# Nanobody design against a bacterial PqqD family protein

Target, a bacterial PqqD family protein: MDEKYFSRKACWHTMEGQLVVHDSFSEHAPRMITMEPWYAVVFMSADGEHTVGDFVIQMAAQYEAGEPAGLREQIHEIMGTLIEEGILRLHEEPEPLPTYFAEEYFEQDAEIRNQQMQADGLID

Starting nanobody, numbered sequentially rather than by an antibody scheme: DVQLVESGGGLVQPGGSLRLSCVASGFTLSSYRMGWVRQAPGKGLEWVSEIYTDGSIKYADSVKGRFAISRDNAKNTLYLQMNRLKPEDTAVYYCARGEPRLWKAFYAGQGTQVTVSS

A model of the two together, with the target as the first chain:
């Protein structure tokens, strides 16, 4: 999976510094999800313009003593869980996020968001 | 057992008001982020309002100034006061609990129908 790009597939917003994910499109929708810190970091890093390998390197660089044992495996497990839940996907080429997944949900204009989602085939 | 039961929907004329209720059982409502999400006929889901454990509130732009979310902790009940209703507010309204993680169990009710029509 390291050579693949990763994107989030859900809207989100923050309140009091905490991530809230609006799952509107998975088979489990609707869900309002609050994530543990590591899951939140992976979700918010899922911008469609970085590979999983790039992300692992970036995270390893946060450690002065070098990459902790099992870091790559932990990141892969988190991503696997997010993919299984339908709120993250992998892809072969870089793909910028649509605005409705890139920006805070409650700061979006609802009519424009709905038109963009309709044009993209996400909603009728 | 965790349950959310919505009620208070119905048929109302444009400009009218309704109050939706969501009775929670199996958990303390004030310990979770709670929200209202709606689905209009043939449309996608729209998250309309949320109330956080500290009492902070968010509204979608489409309902600001018309809808008011609240809770009554003694009754373990979430409310949505809907005023100046418009035809575009026609939808099934669901109460939802904020989940701490990717919990597979879905904690929203079966929904209550709101129809705004002349």
């Amino acid at each position: 999976m390291d050579e693949k790009y990763f994107s989030r597939k859900a809207c989100w917003h923050t309140m009091e510094g905490q991530l809230v994910v609006h799952d509107s499109f998975s088979e489990h929708a609707p869900r309002m999800i609050t994530m543990e810190p590591w899951y939140a970091v992976v979700f918010m890093s899922a911008d469609g313009e970085h590979t999983v390998g790039d992300f692992v390197i970036q995270m390893a660089a946060q450690y002065e003593a070098g990459e902790p044992a099992g870091l790559r495996e932990q990141i892969h497990e988190i991503m696997g869980t997010l993919i299984e839940e339908g709120i993250l996907r992998l892809h072969e080429e870089p793909e910028p996020l649509p605005t409705y997944f890139a920006e805070e949900y409650f700061e979006q204009d609802a009519e424009i968001r709905n038109q963009q989602m309709q044009a993209d085939g996400l909603i009728d | 057992d965790v349950q959310l039961v919505e009620s208070g929907g119905g048929l109302v004329q444009p400009g009218g008001s309704l109050r939706l209720s969501c009775v929670a059982s199996g958990f303390t409502l004030s310990s979770y982020r709670m929200g209202w999400v709606r689905q209009a006929p043939g449309k996608g889901l729209e998250w309309v309002s949320e109330i956080y454990t500290d009492g902070s509130i968010k509204y979608a732009d489409s309902v600001k100034g018309r809808f008011a979310i609240s809770r009554d902790n003694a009754k373990n009940t979430l409310y949505l006061q809907m005023n100046r209703l418009k035809p575009e507010d026609t939808a099934v309204y669901y109460c939802a609990r904020g989940e701490p993680r990717l919990w597979k169990a879905f904690y929203a009710g079966q929904g209550t129908q709101v129809t705004v029509s002349s």

All structures and binding effects here were computed, and only experiments could confirm them.

## Trial 1: p.Arg101Thr

Let's talk about p.Arg101Thr. It left predicted binding about level with the reference, the best design so far, which at this point was the starting nanobody. Binder Arg101 had lain against target Glu36 and Tyr39, forming a salt bridge with the first and a hydrogen bond with the second. The short, neutral threonine kept no lasting contact, and neighbouring binder Leu102 lost its packing against target Leu82 and Glu85. These interactions apparently added little overall, perhaps because water competes for the polar ones. The change was not kept.

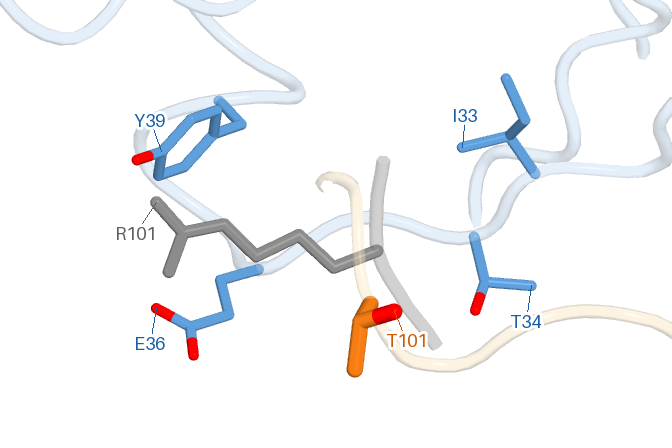
Binder p.Arg101Thr, with the old side chain in gray, the new one in orange, and target Ile33, Thr34, Glu36 and Tyr39 in blue. Here and below, any dashes link polar atoms that lie close in one sampled model; some don't hold up in repeat predictions, and the text doesn't count them.

## Trial 2: p.Leu102Pro

With p.Leu102Pro in place, predicted binding was weaker than for the reference. Binder Leu102 had nestled among target Ile33, Tyr39, Thr81, Leu82, Glu85 and Ile87, a largely hydrophobic patch. The proline variant could not be placed reliably on the target. Proline has less reach and restricts the backbone, and either could have spoiled the fit of this loop. Leucine stayed.

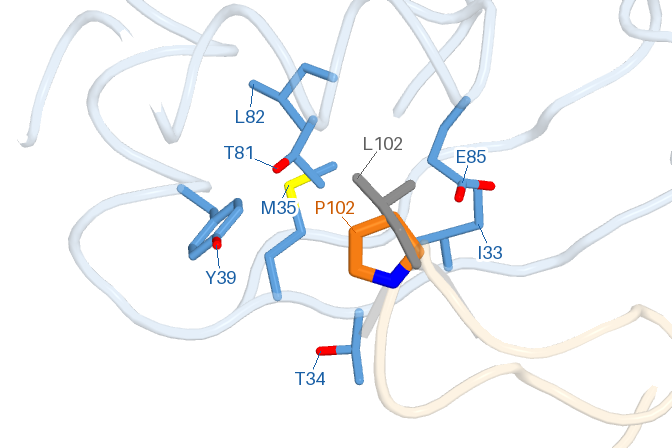
Binder p.Leu102Pro, with target residues including Ile33, Tyr39, Leu82 and Glu85.

## Trial 3: p.Leu102Gln

The predicted affinity conferred by p.Leu102Gln trailed that of the reference. No dependable binding geometry emerged, and the change was dropped. Glutamine is close to leucine in size, but would bring a polar amide to the patch around target Ile33 and Leu82. Together with the proline result, this suggested that the position needed both reach and nonpolar character.

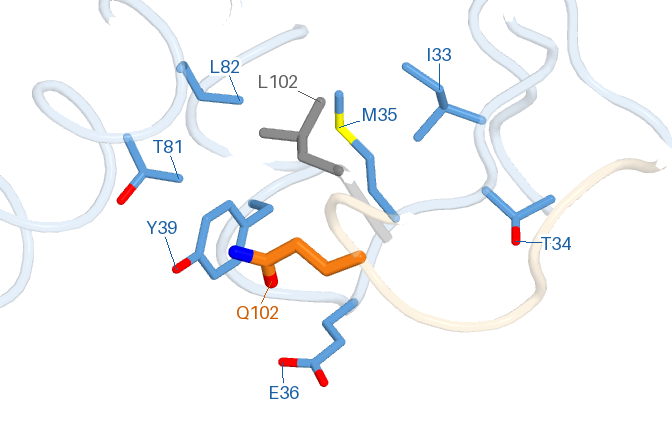
Binder p.Leu102Gln laid onto the earlier design's pose, with target residues including Ile33, Tyr39, Thr81 and Leu82.

## Trial 4: p.Tyr59Asn

Consider p.Tyr59Asn. It made no real difference to modelled binding and was not kept. Binder Tyr59 had only grazed target Phe106, and asparagine did the same, so the ring seemed to contribute little. The hydrogen bond from binder Tyr52 to target His13 also disappeared, at no evident cost.

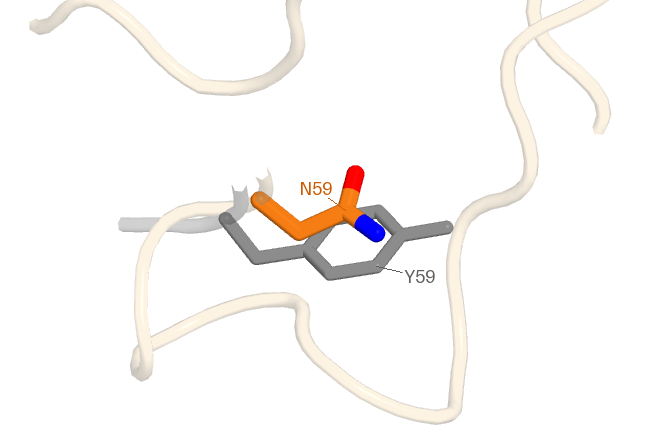
Binder p.Tyr59Asn, with no target residue close enough to be drawn.

## Trial 5: p.Gly98Ile

With p.Gly98Ile in place, computed binding was far weaker than for the reference. Binder Gly98 had made only glancing contact with target Met32, but it adjoined binder Glu99, whose backbone hydrogen-bonded to the backbone of target Met32 and Thr34. The variant had no trustworthy placement. A bulky, branched side chain may have crowded this backbone pairing or prevented a loop shape open to glycine. Glycine was retained.

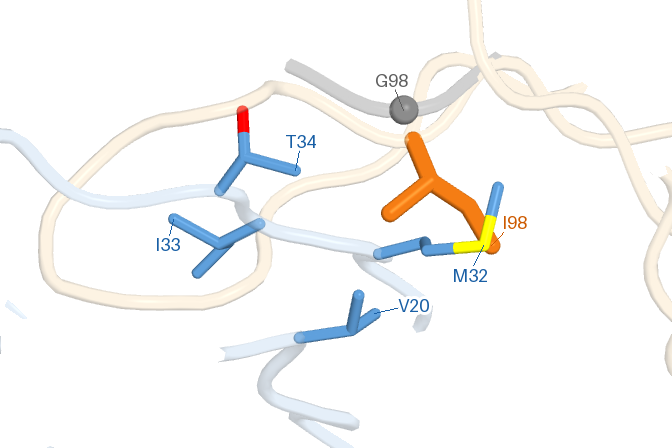
Binder p.Gly98Ile laid onto the earlier design's pose, with target Val20, Met32, Ile33 and Thr34.

## Trial 6: p.Tyr59Trp

The expected affinity with p.Tyr59Trp roughly equalled that of the reference. Like tyrosine, the larger tryptophan merely brushed target Phe106, while elsewhere binder Arg101 stopped packing against target Glu36. Since neither a small amide nor a large ring mattered, position 59 probably lay outside the working interface. The reference was unchanged.

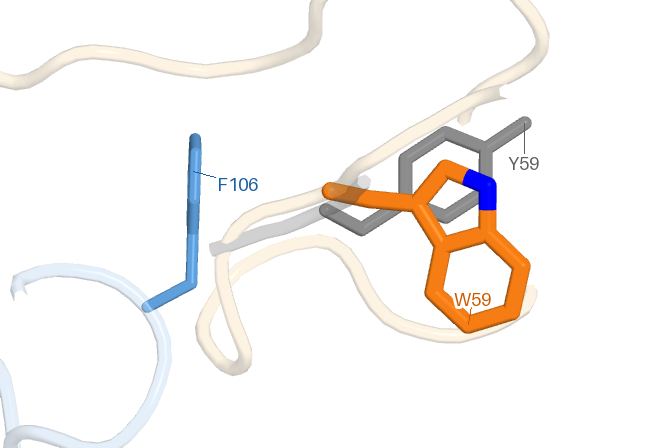
Binder p.Tyr59Trp, with target Phe106.

## Trial 7: p.Phe106Tyr

Let's turn to p.Phe106Tyr. It hurt predicted binding and was discarded. The binder's Phe106, distinct from the target residue of the same name, had rested on target Ala29 and Pro30. Tyrosine adds only a hydroxyl, which may have suited that nonpolar surface poorly, but the modelled complex was too uncertain to show a cause.

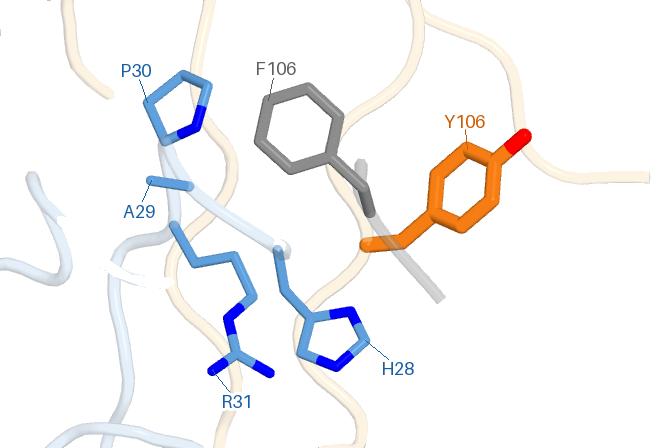
Binder p.Phe106Tyr, with target His28, Ala29, Pro30 and Arg31.

## Trial 8: p.Phe106Leu

With p.Phe106Leu in place, binding was predicted to be weaker than for the reference. Leucine offered a nonpolar replacement for the ring that had met target Ala29 and Pro30, yet the variant found no convincing position on the target. Hydrophobicity alone was apparently not enough here, and phenylalanine stayed in the reference.

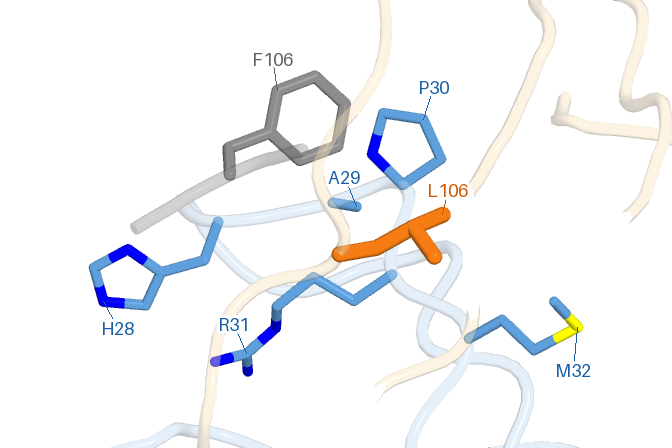
Binder p.Phe106Leu laid onto the earlier design's pose, with target His28 through Met32.

## Trial 9: p.Tyr52Lys

The computed affinity conferred by p.Tyr52Lys fell short of the reference's. Binder Tyr52 had hydrogen-bonded to target His13 and packed against His13, Met15 and Val20. The new contacts could not be established, but a charged lysine would plausibly be costly to bury beside methionine and valine. The change was set aside.

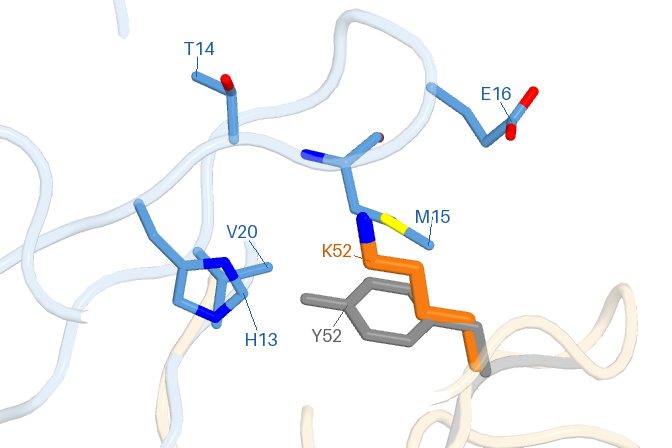
Binder p.Tyr52Lys laid onto the earlier design's pose, with target His13 through Glu16 and Val20.

## Trial 10: p.Lys58Asn

Let's look at p.Lys58Asn. It weakened modelled binding relative to the reference. Binder Lys58 had leaned on target Met15 and Phe106, probably using the hydrocarbon stretch of its side chain. The shorter, polar asparagine may have been unable to supply that surface, although the variant gave no reliable complex in which to check. Lysine was retained.

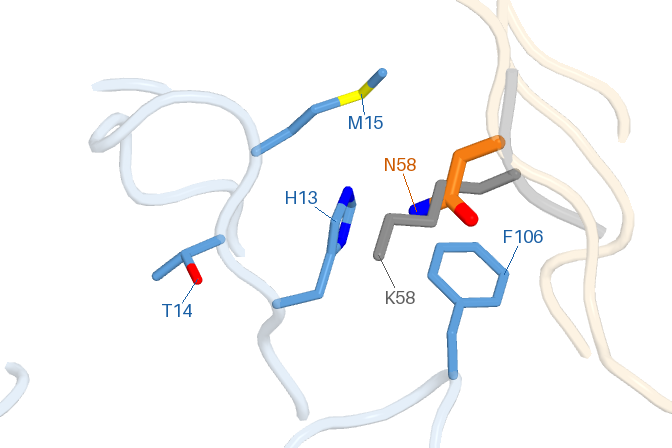
Binder p.Lys58Asn, with target His13, Thr14, Met15 and Phe106.

## Trial 11: p.Tyr52Ala

With p.Tyr52Ala in place, predicted binding was stronger than for the reference, and this variant became the new reference. Alanine kept the packing against target Met15 but gave up tyrosine's contacts with target His13 and Val20. Binder Arg33 traded its packing against target Gln18 and Thr34 for Met32, and binder Ser56 no longer packed against target Met15.

Contacts were mostly lost, so they did not readily explain the gain. One reading, consistent with the lysine result, was that a small, nonpolar residue let the surrounding surfaces settle together without burying a charge.

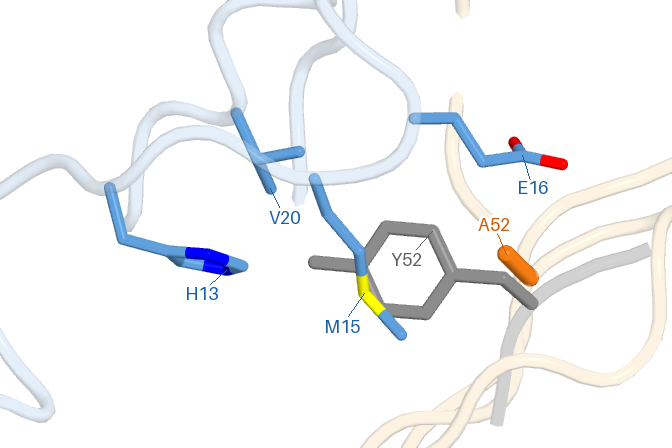
Binder p.Tyr52Ala, with target His13, Met15, Glu16 and Val20.

## Trial 12: p.Gly98Val

The predicted affinity conferred by p.Gly98Val trailed far behind that of the reference, which now carried Ala52. Glycine had still only skimmed target Met32, and with valine the binding geometry became uncertain. Although smaller than isoleucine, valine also branches next to the backbone and may have disturbed the adjacent backbone pairing in the same way. The change was dropped.

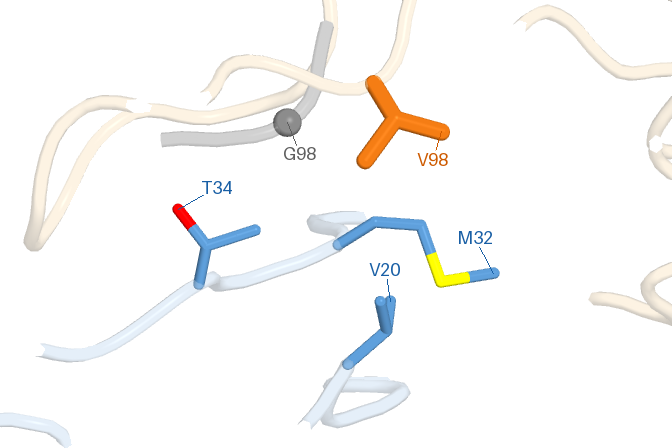
Binder p.Gly98Val, with target Val20, Met32 and Thr34.

## Trial 13: p.Gly98Ile

Let's talk about p.Gly98Ile, this time alongside Ala52. It again hurt predicted binding severely and was not kept. In place of glycine's light touch on target Met32, there was no credible bound arrangement. The repeat suggested a local need for room or backbone freedom, whether position 52 held tyrosine or alanine.

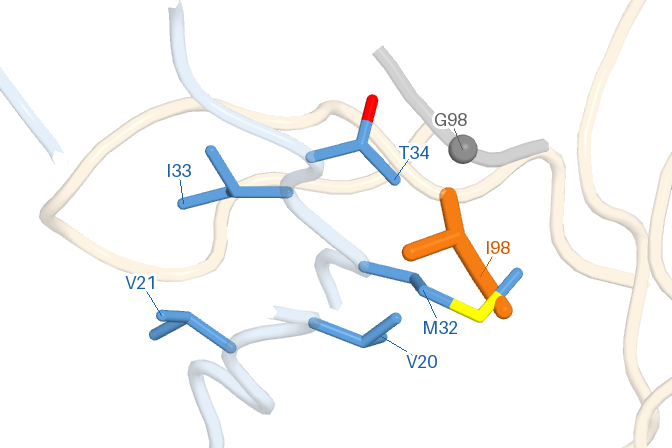
Binder p.Gly98Ile laid onto the earlier design's pose, with target Val20, Val21 and Met32 through Thr34.

## Trial 14: p.Phe106Val

With p.Phe106Val in place, modelled binding was stronger than for the reference, and the change was carried forward with Ala52. In the outgoing reference, binder Phe106 had rested against target Arg31, whereas valine made no persistent target contact. Elsewhere in the loop, the backbone of binder Leu102 gained a hydrogen bond to target Arg31, and binder Arg101 recovered its salt bridge with target Glu36. Leu102 lost its packing against target Thr81.

The benefit therefore seemed indirect, with compact valine perhaps letting the loop sit better than the larger residues had. However, tyrosine and leucine had been tried before Ala52 was introduced, so the comparison was imperfect.

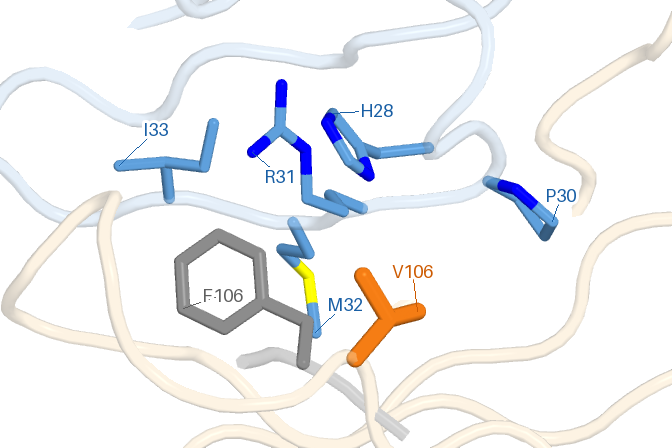
Binder p.Phe106Val, with target His28 and Pro30 through Ile33.

## Trial 15: p.Ser56Asp

The computed affinity conferred by p.Ser56Asp about matched that of the reference. Binder Ser56 had lightly touched target Met15 and Glu16, while aspartate grazed only Met15. Binder Thr53 gained hydrogen bonds to target Glu16, as did binder Arg33 to target Thr34. Meanwhile, binder Leu102 lost its backbone bond to target Arg31 and its packing against Leu82. The gains and losses may have cancelled, and the change was not adopted.

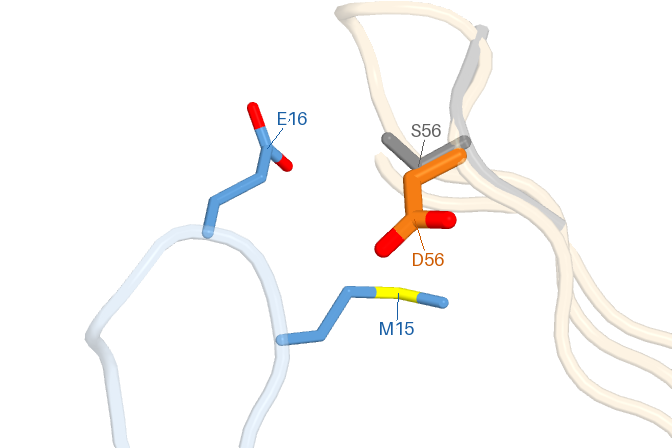
Binder p.Ser56Asp, with target Met15 and Glu16.

## Trial 16: p.Arg33Phe

Consider p.Arg33Phe. It helped predicted binding and joined the reference. Binder Arg33 had packed against target Met15, Val20 and Met32, with a salt bridge to Glu16 and a hydrogen bond to Gln18. Phenylalanine gave up those polar bonds and lay across target Met15, Glu16, Gln18, Val20 and Thr34. Binder Glu50 gained packing against target Met15, and binder Thr53 formed backbone and side-chain hydrogen bonds with target Glu16.

The ring probably covered this partly nonpolar surface better than flexible, charged arginine, while Thr53 gave the target's Glu16 another partner. The same Thr53 bonds had appeared with p.Ser56Asp without a net gain, so they may not have been the main cause.

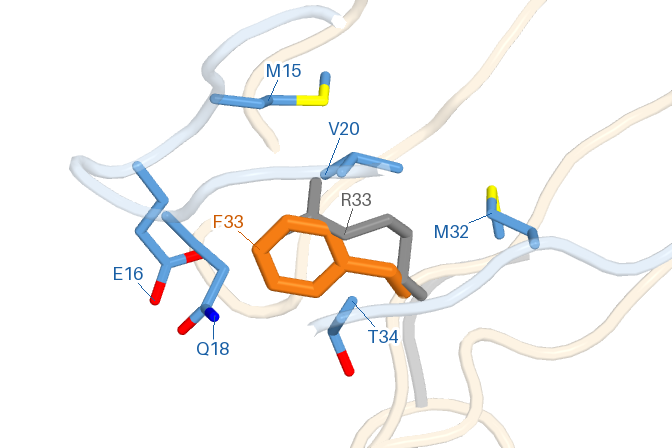
Binder p.Arg33Phe, with target Met15, Glu16, Gln18, Val20, Met32 and Thr34.

## The final design

The best design overall carried p.Arg33Phe + p.Tyr52Ala + p.Phe106Val. It was predicted to bind far better than the starting nanobody, and its interface was modelled with confidence.

Final sequence: DVQLVESGGGLVQPGGSLRLSCVASGFTLSSYFMGWVRQAPGKGLEWVSEIATDGSIKYADSVKGRFAISRDNAKNTLYLQMNRLKPEDTAVYYCARGEPRLWKAVYAGQGTQVTVSS

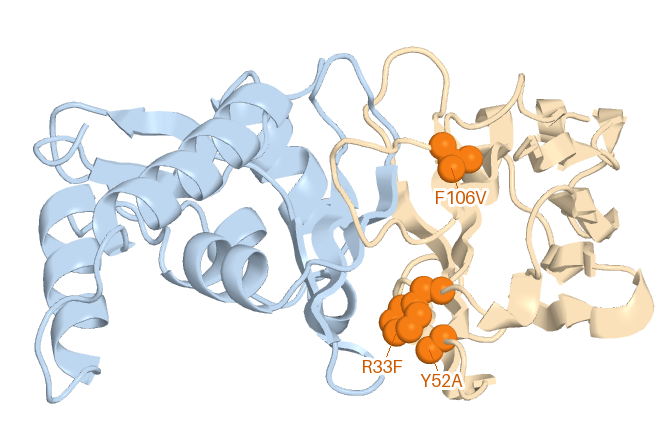
The whole final complex, with the target in pale blue, the binder in pale orange and the side chains that differ from the start as orange spheres.

## What this target wants from a binder

The predictions favored nonpolar cover for the surface around target Met15 and Val20, with an aromatic ring at binder position 33, a small alanine at 52 and the long side chain of lysine at 58. In the loop that paired with the backbone of target Met32 and Thr34, they favored glycine at binder position 98, leucine at 102 against target Ile33 and Tyr39, and compact valine at 106, at least alongside Ala52.

Other contacts were present in both the starting and final models but were never tested. Binder Val37, Leu45 and Trp47 gathered around target Pro30, and binder Glu50 hydrogen-bonded to target His13 and His22. Binder positions 56, 59 and 101 tolerated the changes tried, even the loss of a salt bridge.

The predictions argued most strongly against branched side chains at binder position 98. They also disfavored proline or glutamine at 102, lysine at 52, asparagine at 58 and, in the starting nanobody, tyrosine or leucine at 106.